# Substitutions in a minibinder against a Streptomyces DUF3291 protein

The target is a DUF3291 domain-containing protein from Streptomyces.

Target sequence: MAMTTYELAQVNIGRRKYALDAPEMKDFTDNLSPVNAVAEGFDGFVWRFRDETADNATEQRIFGDDQLLVNMSVWRDTAALTAFMYQGTHRELLSRRFEFFERVQEAMAALWWVPSGHRPTIADAEHRLTLLRTHGPTPDAFTLRTSFPPPTA

Starting binder: MDLFDALFEDDEEGAVFTKEEIEELDEIIESGDYEEFGKAFLQFLEKAFEEHGDDLDEFLHWMMLLSYNN

In silico complex, binder last:
């Protein structure tokens, strides 16, 4: 007997001040590139969005903005994501965030449920961020502070 | 002043989490009870941000973006 199960999709974005390969980004990117192996081994990790090719970089823009860094992944649930965030937090980079990223005044992170096995796209992330920005948290797009259980099926 | 700047000025004083809170969070994660962890984590953060809920949402966004480095 098959039952639909759900997994938690998350996207977070940041508008970077410089190209990722610029010297001004080095302290950020030096701490970035090995970390994905840690996330991929964490209890409750399912999948992360990857930059598959250099010649398709423009196809991976969110909102048509090539300065928006996109981190998108799928987790078993909000608790697993939260546990990873706690163990993965880099306090120095947090305090220096505006050396690397611009201030923003609207939602830059969103959570939503997907059926197990589904992989969100950039277009999905645009949609969910737009829902969150328009309506605030709902079961269709929400935040860690205001979260919702997976759909019942 | 940006609450984020205050969060990282010092060791135990002025930090988002007290040493005791960090020890409790670490113990809960080690036990594998992520539901209890998530509850305690958000409870401690809401206490630290008190009447600054919009700042809490922004803090969580930056945590998500920058946790990429672990």
């Amino acid at each position: 007997m098959a039952m639909t199960t759900y997994e938690l999709a998350q996207v977070n974005i940041g508008r970077r001040k410089y190209a990722l390969d610029a010297p001004e980004m080095k302290d950020f990117t030096d701490n970035l590139s090995p970390v994905n192996a840690v996330a991929e081994g964490f209890d409750g990790f399912v999948w992360r969005f990857r930059d598959e090719t250099a010649d398709n970089a423009t196809e991976q823009r969110i909102f048509g903005d090539d300065q928006l860094l996109v981190n998108m992944s799928v987790w078993r649930d909000t608790a697993a994501l939260t546990a990873f965030m706690y163990q993965g937090t880099h306090r120095e980079l947090l305090s220096r965030r505006f050396e690397f990223f611009e201030r923003v005044q609207e939602a830059m992170a969103a959570l939503w449920w997907v059926p197990s096995g589904h992989r969100p796209t950039i277009a999905d992330a645009e949609h969910r961020l737009t829902l969150l920005r328009t309506h605030g948290p709902t079961p269709d797009a929400f935040t860690l502070r205001t979260s919702f259980p997976p759909p019942t099926a | 002043m940006d609450l984020f700047d205050a969060l990282f000025e010092d060791d135990e004083e002025g930090a988002v989490f007290t040493k005791e809170e960090i020890e409790e969070l670490d113990e809960i994660i080690e036990s594998g009870d992520y539901e209890e962890f998530g509850k305690a984590f958000l409870q401690f953060l809401e206490k630290a941000f008190e009447e600054h809920g919009d700042d809490l949402d922004e803090f969580l966004h930056w945590m998500m973006l920058l946790s990429y480095n672990n």

Nothing here is measured: all structures and outcomes are computed predictions.

## p.Lys47Glu + p.Asp55Glu

Neither binder Lys47, in helix 3, nor Asp55, in helix 4, keeps a lasting contact with the target. The variant is computed to be favorable and becomes the parent for subsequent substitutions. Both glutamates stay off the interface, so their contacts do not explain the gain, although binder Leu66 acquires a backbone hydrogen bond with target His90.

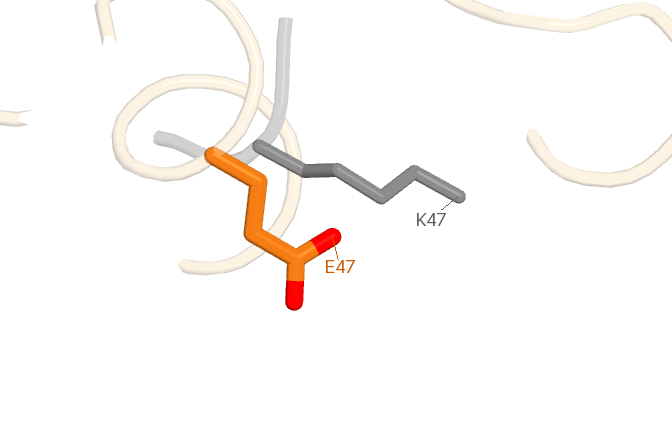
The p.Lys47Glu site, with the old side chain gray and the new orange; target residues, blue in other close-ups, are too distant to appear. In every panel, a dashed line is a polar contact in that particular model; the text follows the consensus of the predictions, so the two can differ.

## p.Tyr34Met + p.Phe59Tyr

Binder Tyr34, in helix 3, rests on target Asp43, Ala79 and Ala83, while binder Phe59 grazes target Leu94. This pair is computed to be strongly unfavorable. Met34 retains only Ala83 and Tyr59 disengages, suggesting that a flexible chain covers this patch less well than a ring.

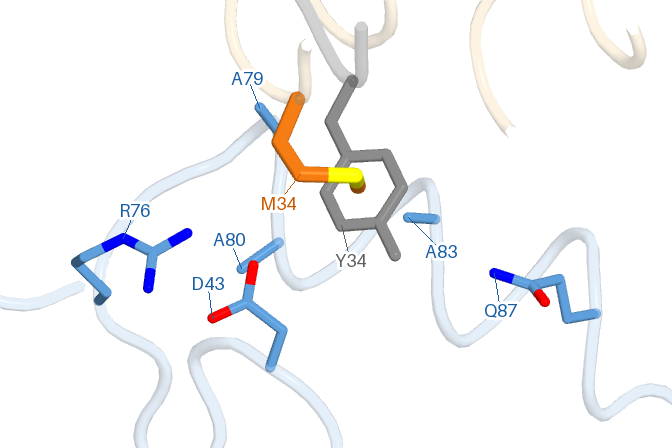
p.Tyr34Met beside target Asp43, Ala79 and Ala83.

## p.Leu56Gln + p.Leu65Ala

In helix 4, binder Leu56 meets target Arg145, and binder Leu65 lies against target Asn12 and Phe101. The computed effect is neutral, so the parent stays. Gln56 still reaches Arg145, whereas Ala65 gives up most of its packing and a backbone hydrogen bond, implying that leucine's bulk is dispensable there.

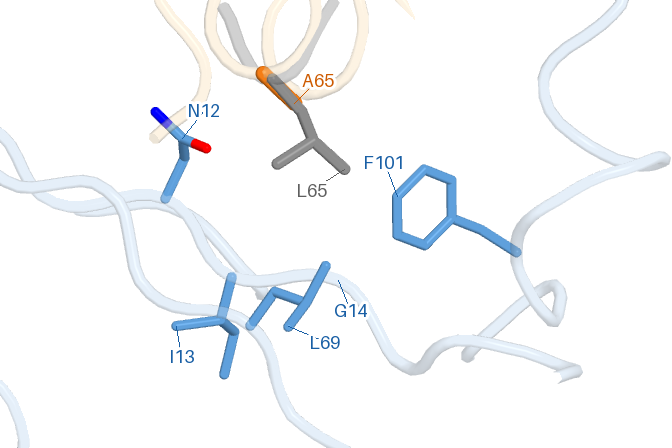
p.Leu65Ala with target Asn12 and Phe101.

## p.Leu56Met + p.Ser67Thr

Binder Leu56 leans on target Arg145; binder Ser67, late in helix 4, sits against target Phe84. Replacing both is computed to make little difference. Met56 preserves its contact and Thr67 adds target Gly88, so an extra methyl group apparently fits.

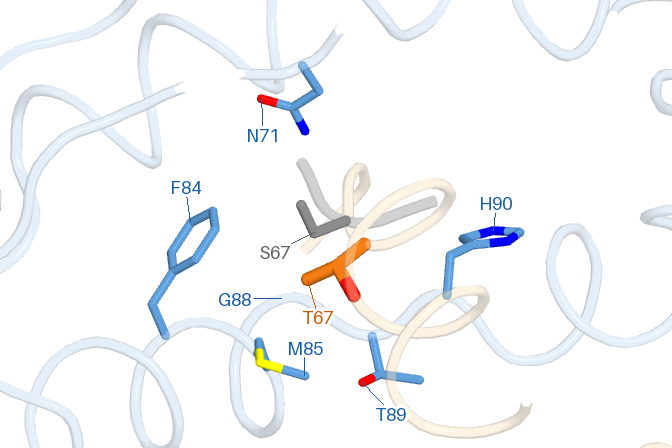
p.Ser67Thr near target Phe84 and Gly88.

## p.Asp57Val + p.Asn70Gln

Binder Asp57 forms a salt bridge with target Arg145, and the binder's terminal Asn70 makes only glancing contacts. The result is computed to be markedly unfavorable. Val57 hardly reaches the arginine, and Gln70 brushes a different patch. Losing the charge pair is a plausible cause, though the substitutions are not separated.

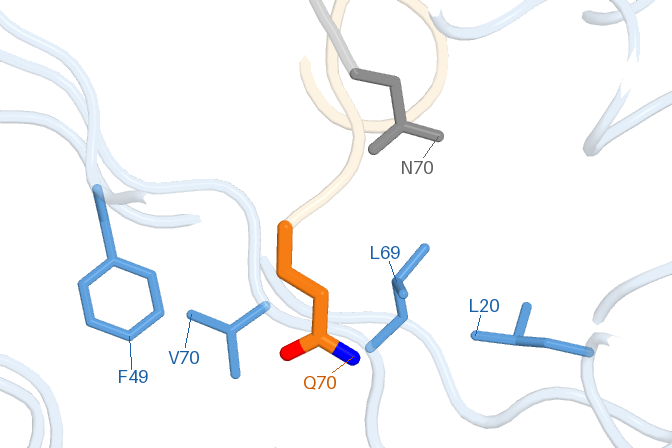
p.Asn70Gln near target Phe49 and Val70, with the old binder overlaid on the new pose.

## p.Leu66Ile + p.Ser67Ile

Binder Leu66 nestles among target Phe28, Leu93, Leu94 and Arg97, with binder Ser67 against target Phe84. The double isoleucine is computed to be unfavorable. Ile66 loses Arg97 and the backbone bond to target His90, while Ile67 adds target Val35, Met85 and Gly88. Adjacent β-branched residues may fit this helical turn poorly.

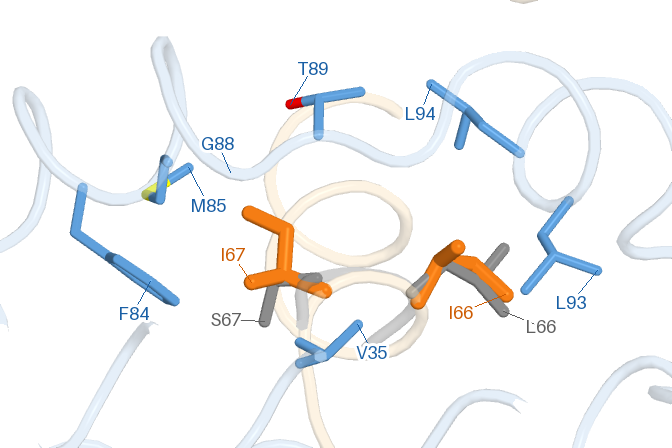
p.Leu66Ile + p.Ser67Ile among target Phe84, Met85, Leu93 and Leu94.

## p.Asp5Glu + p.Tyr68Lys

Binder Asp5, in helix 1, skims target Ser95 and Arg97; binder Tyr68 covers target Val35, Val38, Gly88 and His90. The variant is computed to be neutral. Glu5 remains peripheral, and Lys68 keeps most of tyrosine's contacts, perhaps because its long methylene chain stands in for the ring.

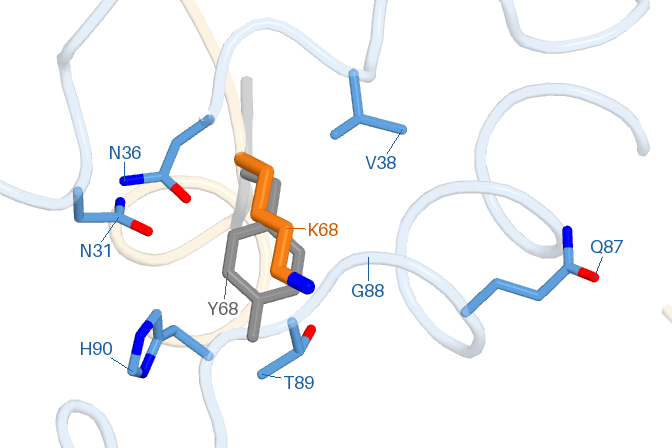
p.Tyr68Lys beside target Val38, Gly88 and His90.

## p.Asp5Glu + p.Tyr34His + p.Met63Ile

Besides peripheral Asp5, this changes binder Tyr34, on target Asp43, Ala79 and Ala83, and binder Met63, on target Met85 and Thr89. Together the substitutions are computed to be unfavorable. His34 and Ile63 keep the same partners, leaving the cause unclear, although the backbone bond to target His90 disappears.

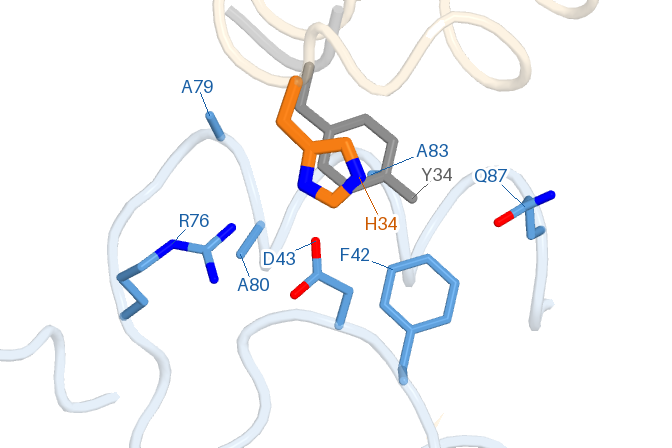
p.Tyr34His with target Asp43, Ala79 and Ala83.

## p.Ile29Glu + p.Leu56Thr

From helix 2, binder Ile29 touches target Ala83 and Gln87, while binder Leu56 contacts target Arg145. The computed outcome is strongly unfavorable. Glu29 hydrogen-bonds to Gln87 but leaves Ala83, and Thr56 loses the arginine. The new polar bond probably cannot repay the lost nonpolar packing.

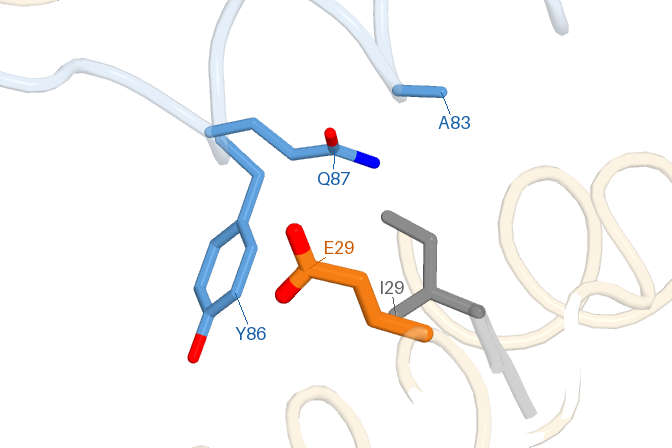
p.Ile29Glu facing target Ala83, Tyr86 and Gln87.

## p.Leu65Met + p.Tyr68Asn

Binder Leu65 adjoins target Asn12 and Phe101, and binder Tyr68 lies over the target's Val38 and His90 region. Essentially no change is computed. Met65 extends to target Ile13, Gly14 and Leu69, while Asn68 makes only faint contacts. Either both positions are tolerant or the effects cancel.

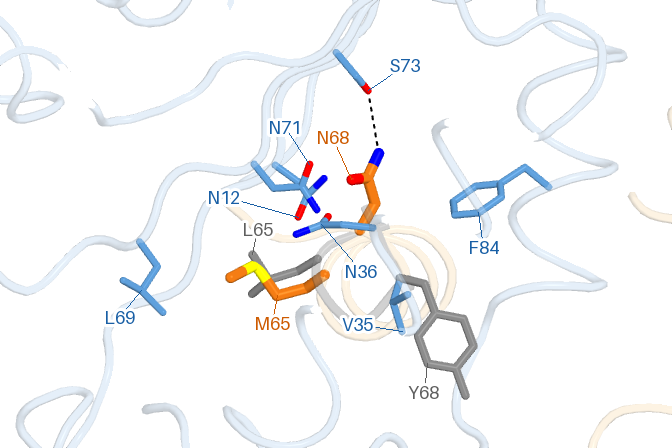
p.Leu65Met + p.Tyr68Asn near target Asn12, Asn36 and Phe84, with the old binder superposed on the new pose.

## p.Tyr34Gln + p.Trp62Phe

Binder Tyr34 covers target Asp43, Ala79 and Ala83; binder Trp62 lies against target Arg97, Phe98 and Phe101. This combination is computed to be unfavorable. Phe62 keeps those partners, while Gln34 trades its packing for target Ala80 and hydrogen bonds to target Arg76 and the Asp43 backbone. Tyrosine's broad ring may be missed, though the smaller ring at 62 could contribute.

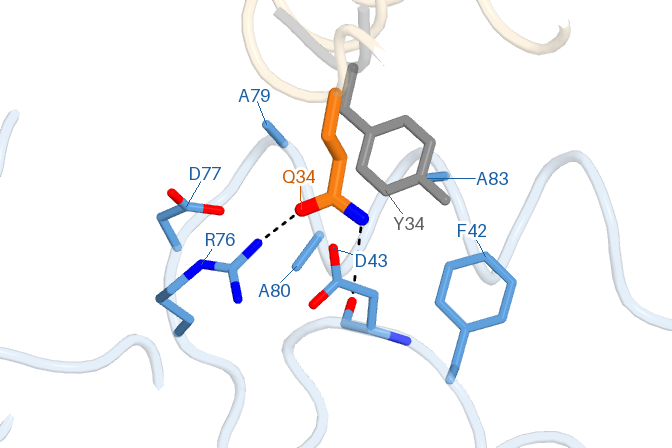
p.Tyr34Gln among target Asp43, Arg76 and Ala80.

## p.Gly38Glu + p.Leu66Phe

Binder Gly38, in helix 3, scarcely reaches target Thr82, and binder Leu66 occupies the pocket by target Phe28, Leu93 and Leu94. The pair is computed to be favorable and is carried forward. Glu38 hydrogen-bonds to target Thr78 and lies along Ala79 and Thr82; binder Phe66 adds target Phe100 and Phe101. Both the new polar bond and fuller aromatic packing could help.

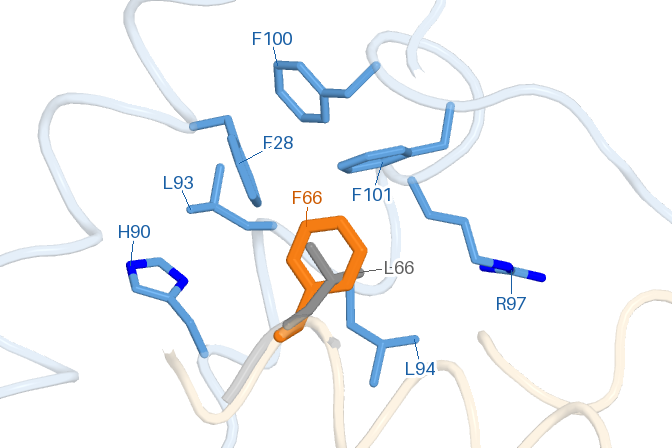
p.Leu66Phe amid target Phe28, Leu93, Phe100 and Phe101.

## p.Asp57Trp + p.Glu58Pro + p.Phe66Tyr

Binder Asp57 pairs with target Arg145, binder Glu58 grazes target Arg103, and binder Phe66 fills the aromatic pocket. The variant is computed to be highly unfavorable. The binder shifts: Trp57 touches Arg145 without a salt bridge, and Tyr66 moves to target Val35 and Asn36. Lost charge, proline within a helix and a hydroxyl in a greasy pocket are all suspects.

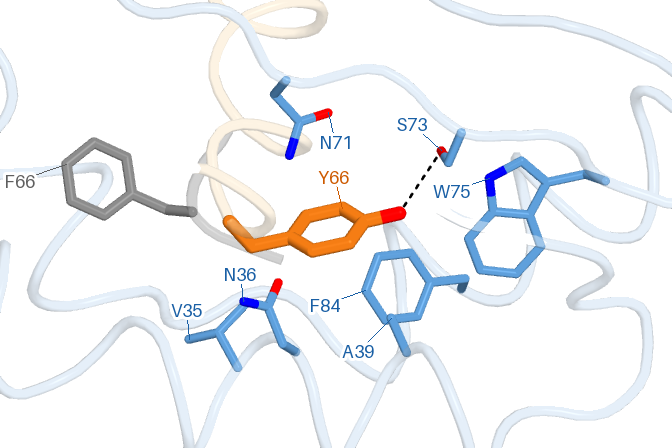
p.Phe66Tyr near target Val35 and Asn36, with the old binder placed on the new pose.

## p.Phe4Trp + p.Phe37Gln + p.Glu46Gln

Binder Phe4 contacts target Arg97, binder Phe37 spans target Thr82, Ala83 and Tyr86, and binder Glu46 brushes target Arg145. Changing all three is computed to be strongly unfavorable. Trp4 moves to target Arg91 and Leu94, binder Gln46 stays marginal, and Gln37 only grazes Ala83. Losing Phe37's hydrophobic cover seems the likeliest cost.

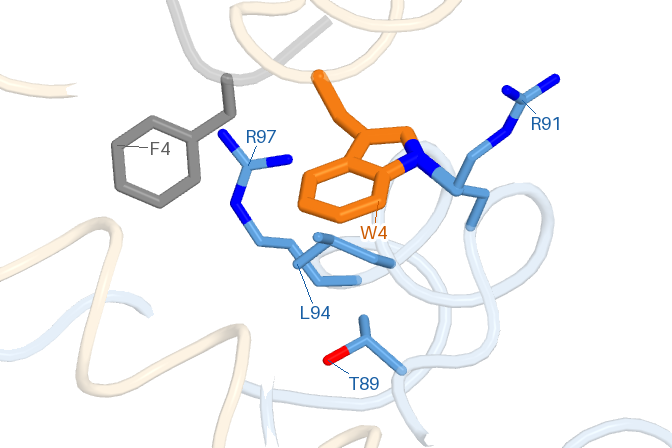
p.Phe4Trp with target Arg91, Leu94 and Arg97.

## p.Ile29Val + p.Phe49Trp + p.Ser67Ala

Binder Ile29 meets target Ala83 and Gln87, binder Phe49 has no stable partner, and binder Ser67 now touches target Phe84 and hydrogen-bonds to Thr89. These substitutions are computed to be favorable, giving a new parent. Val29 adds target Tyr86, Trp49 reaches target Arg145, and Ala67 tucks against target Phe84, Gly88 and Thr89. An indole suits arginine and alanine suits a snug helical site, but the credit cannot be divided.

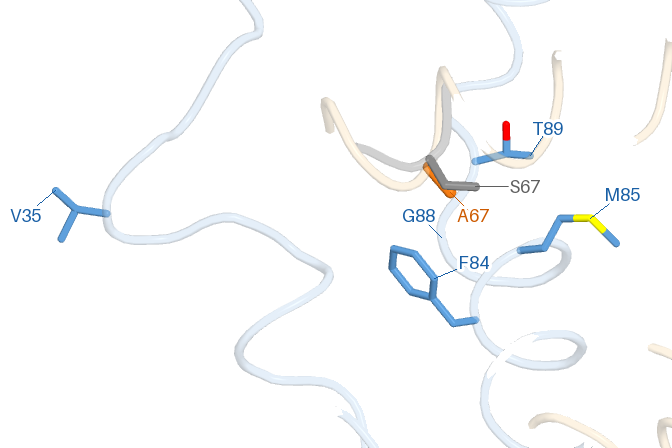
p.Ser67Ala beside target Phe84, Gly88 and Thr89.

## p.Gly53Glu + p.Phe66Trp + p.Asn69Pro

The binder's loop residue Gly53 skims target Arg145, binder Phe66 sits in its pocket, and binder Asn69 hydrogen-bonds to target Asn31 and Asn71. The computed effect is markedly unfavorable. Glu53 gains a backbone bond to Arg145, but Pro69 loses both hydrogen bonds, and Trp66, though still in the pocket, loses its bond to target His90. Proline and the larger ring may distort the helix end.

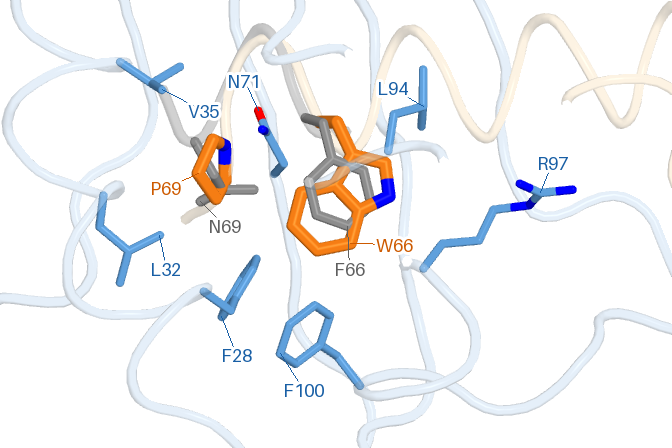
p.Phe66Trp + p.Asn69Pro near target Phe28, Leu32, Asn71 and Phe100.

## p.Leu25Phe + p.Phe41Ile

Binder Leu25, in helix 2, just reaches target Tyr86, while binder Phe41, in helix 3, covers target Thr82, Met85 and Tyr86. This variant is computed to be strongly unfavorable. Both new residues contact only Tyr86, suggesting that a ring at 25 cannot replace the reach of one at 41.

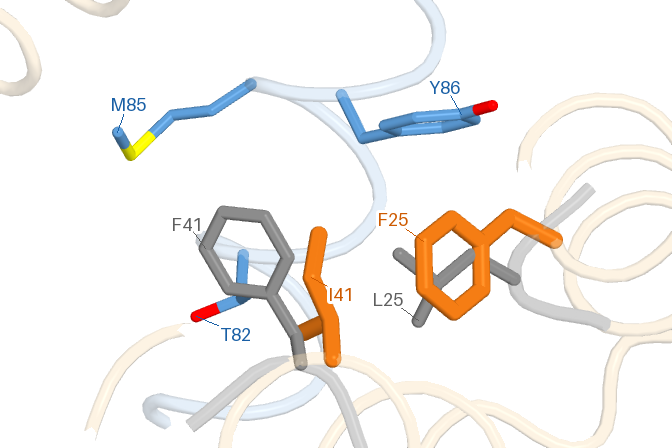
p.Leu25Phe + p.Phe41Ile with target Thr82, Met85 and Tyr86.

## p.Phe4Tyr + p.Ala67Phe

Binder Phe4 now rests on target Arg91, Leu94 and Ser95, and binder Ala67 on target Phe84, Gly88 and Thr89. Enlarging both is computed to be highly unfavorable. Tyr4 keeps its partners, but Phe67 exchanges Gly88 and Thr89 for target Leu81, and neighboring helix 4 contacts are lost. The ring is probably too large for this site.

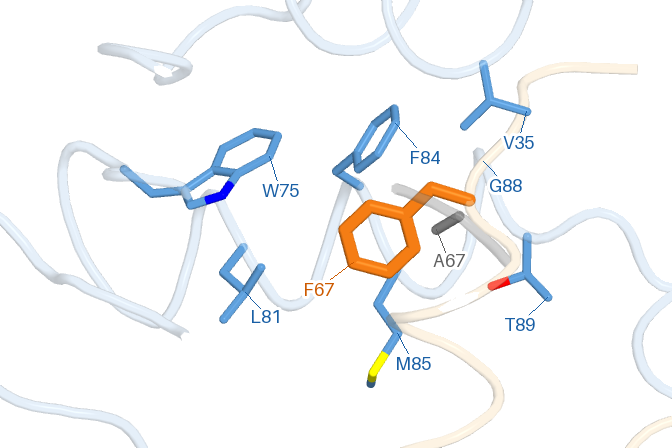
p.Ala67Phe among target Leu81, Phe84 and Gly88.

## p.Asp2Glu + p.Glu38Ile

Binder Asp2 forms a salt bridge with target Arg97, and binder Glu38 hydrogen-bonds to target Thr78. The pair is computed to be strongly unfavorable. Glu2 switches to target Arg103, while Ile38 settles on target Ala79 and Ala83 without the Thr78 bond. Either altered polar contact could be responsible.

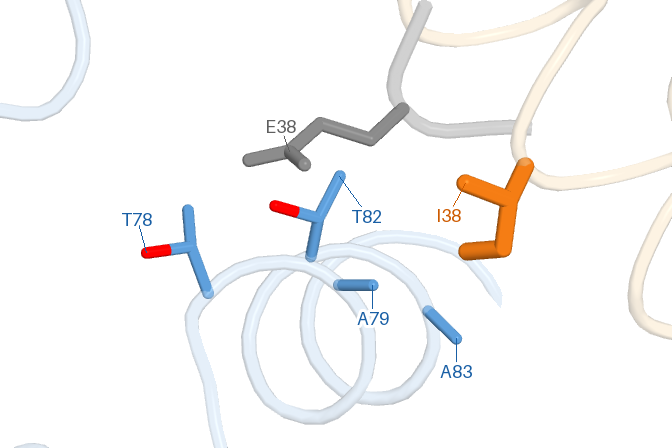
p.Glu38Ile beside target Thr78, Ala79 and Ala83.

## The final design and what the predictions favor

The best design carries p.Ile29Val + p.Gly38Glu + p.Lys47Glu + p.Phe49Trp + p.Asp55Glu + p.Leu66Phe + p.Ser67Ala. It is computed to be far more favorable than the start, with a confidently predicted interface.

Final binder: MDLFDALFEDDEEGAVFTKEEIEELDEIVESGDYEEFEKAFLQFLEEAWEEHGDELDEFLHWMMLFAYNN

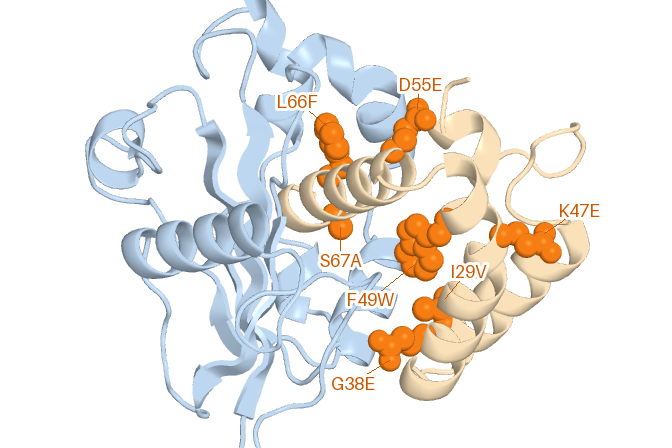
The final complex, with the target pale blue, the binder pale orange and side chains changed from the start as orange spheres.

Since substitutions always come in groups, individual preferences are inferences. On binder helix 4, the predictions favor phenylalanine at 66 for the target's Phe28, Phe100 and Phe101 pocket, and a small residue at 67. Against the target surface from Thr78 to Gln87, they favor binder Tyr34, Phe37 and Phe41, a compact hydrophobic residue at 29 and a hydrogen-bonding glutamate at 38. Target Arg145 appears best served by binder Asp57 and Trp49.

Binder positions 65 and 68 look tolerant. The predictions argue against proline in helix 4, bulk at 67, tyrosine or tryptophan at 66, removing the charge at 57, and replacing the rings at 34, 37 and 41 with smaller side chains.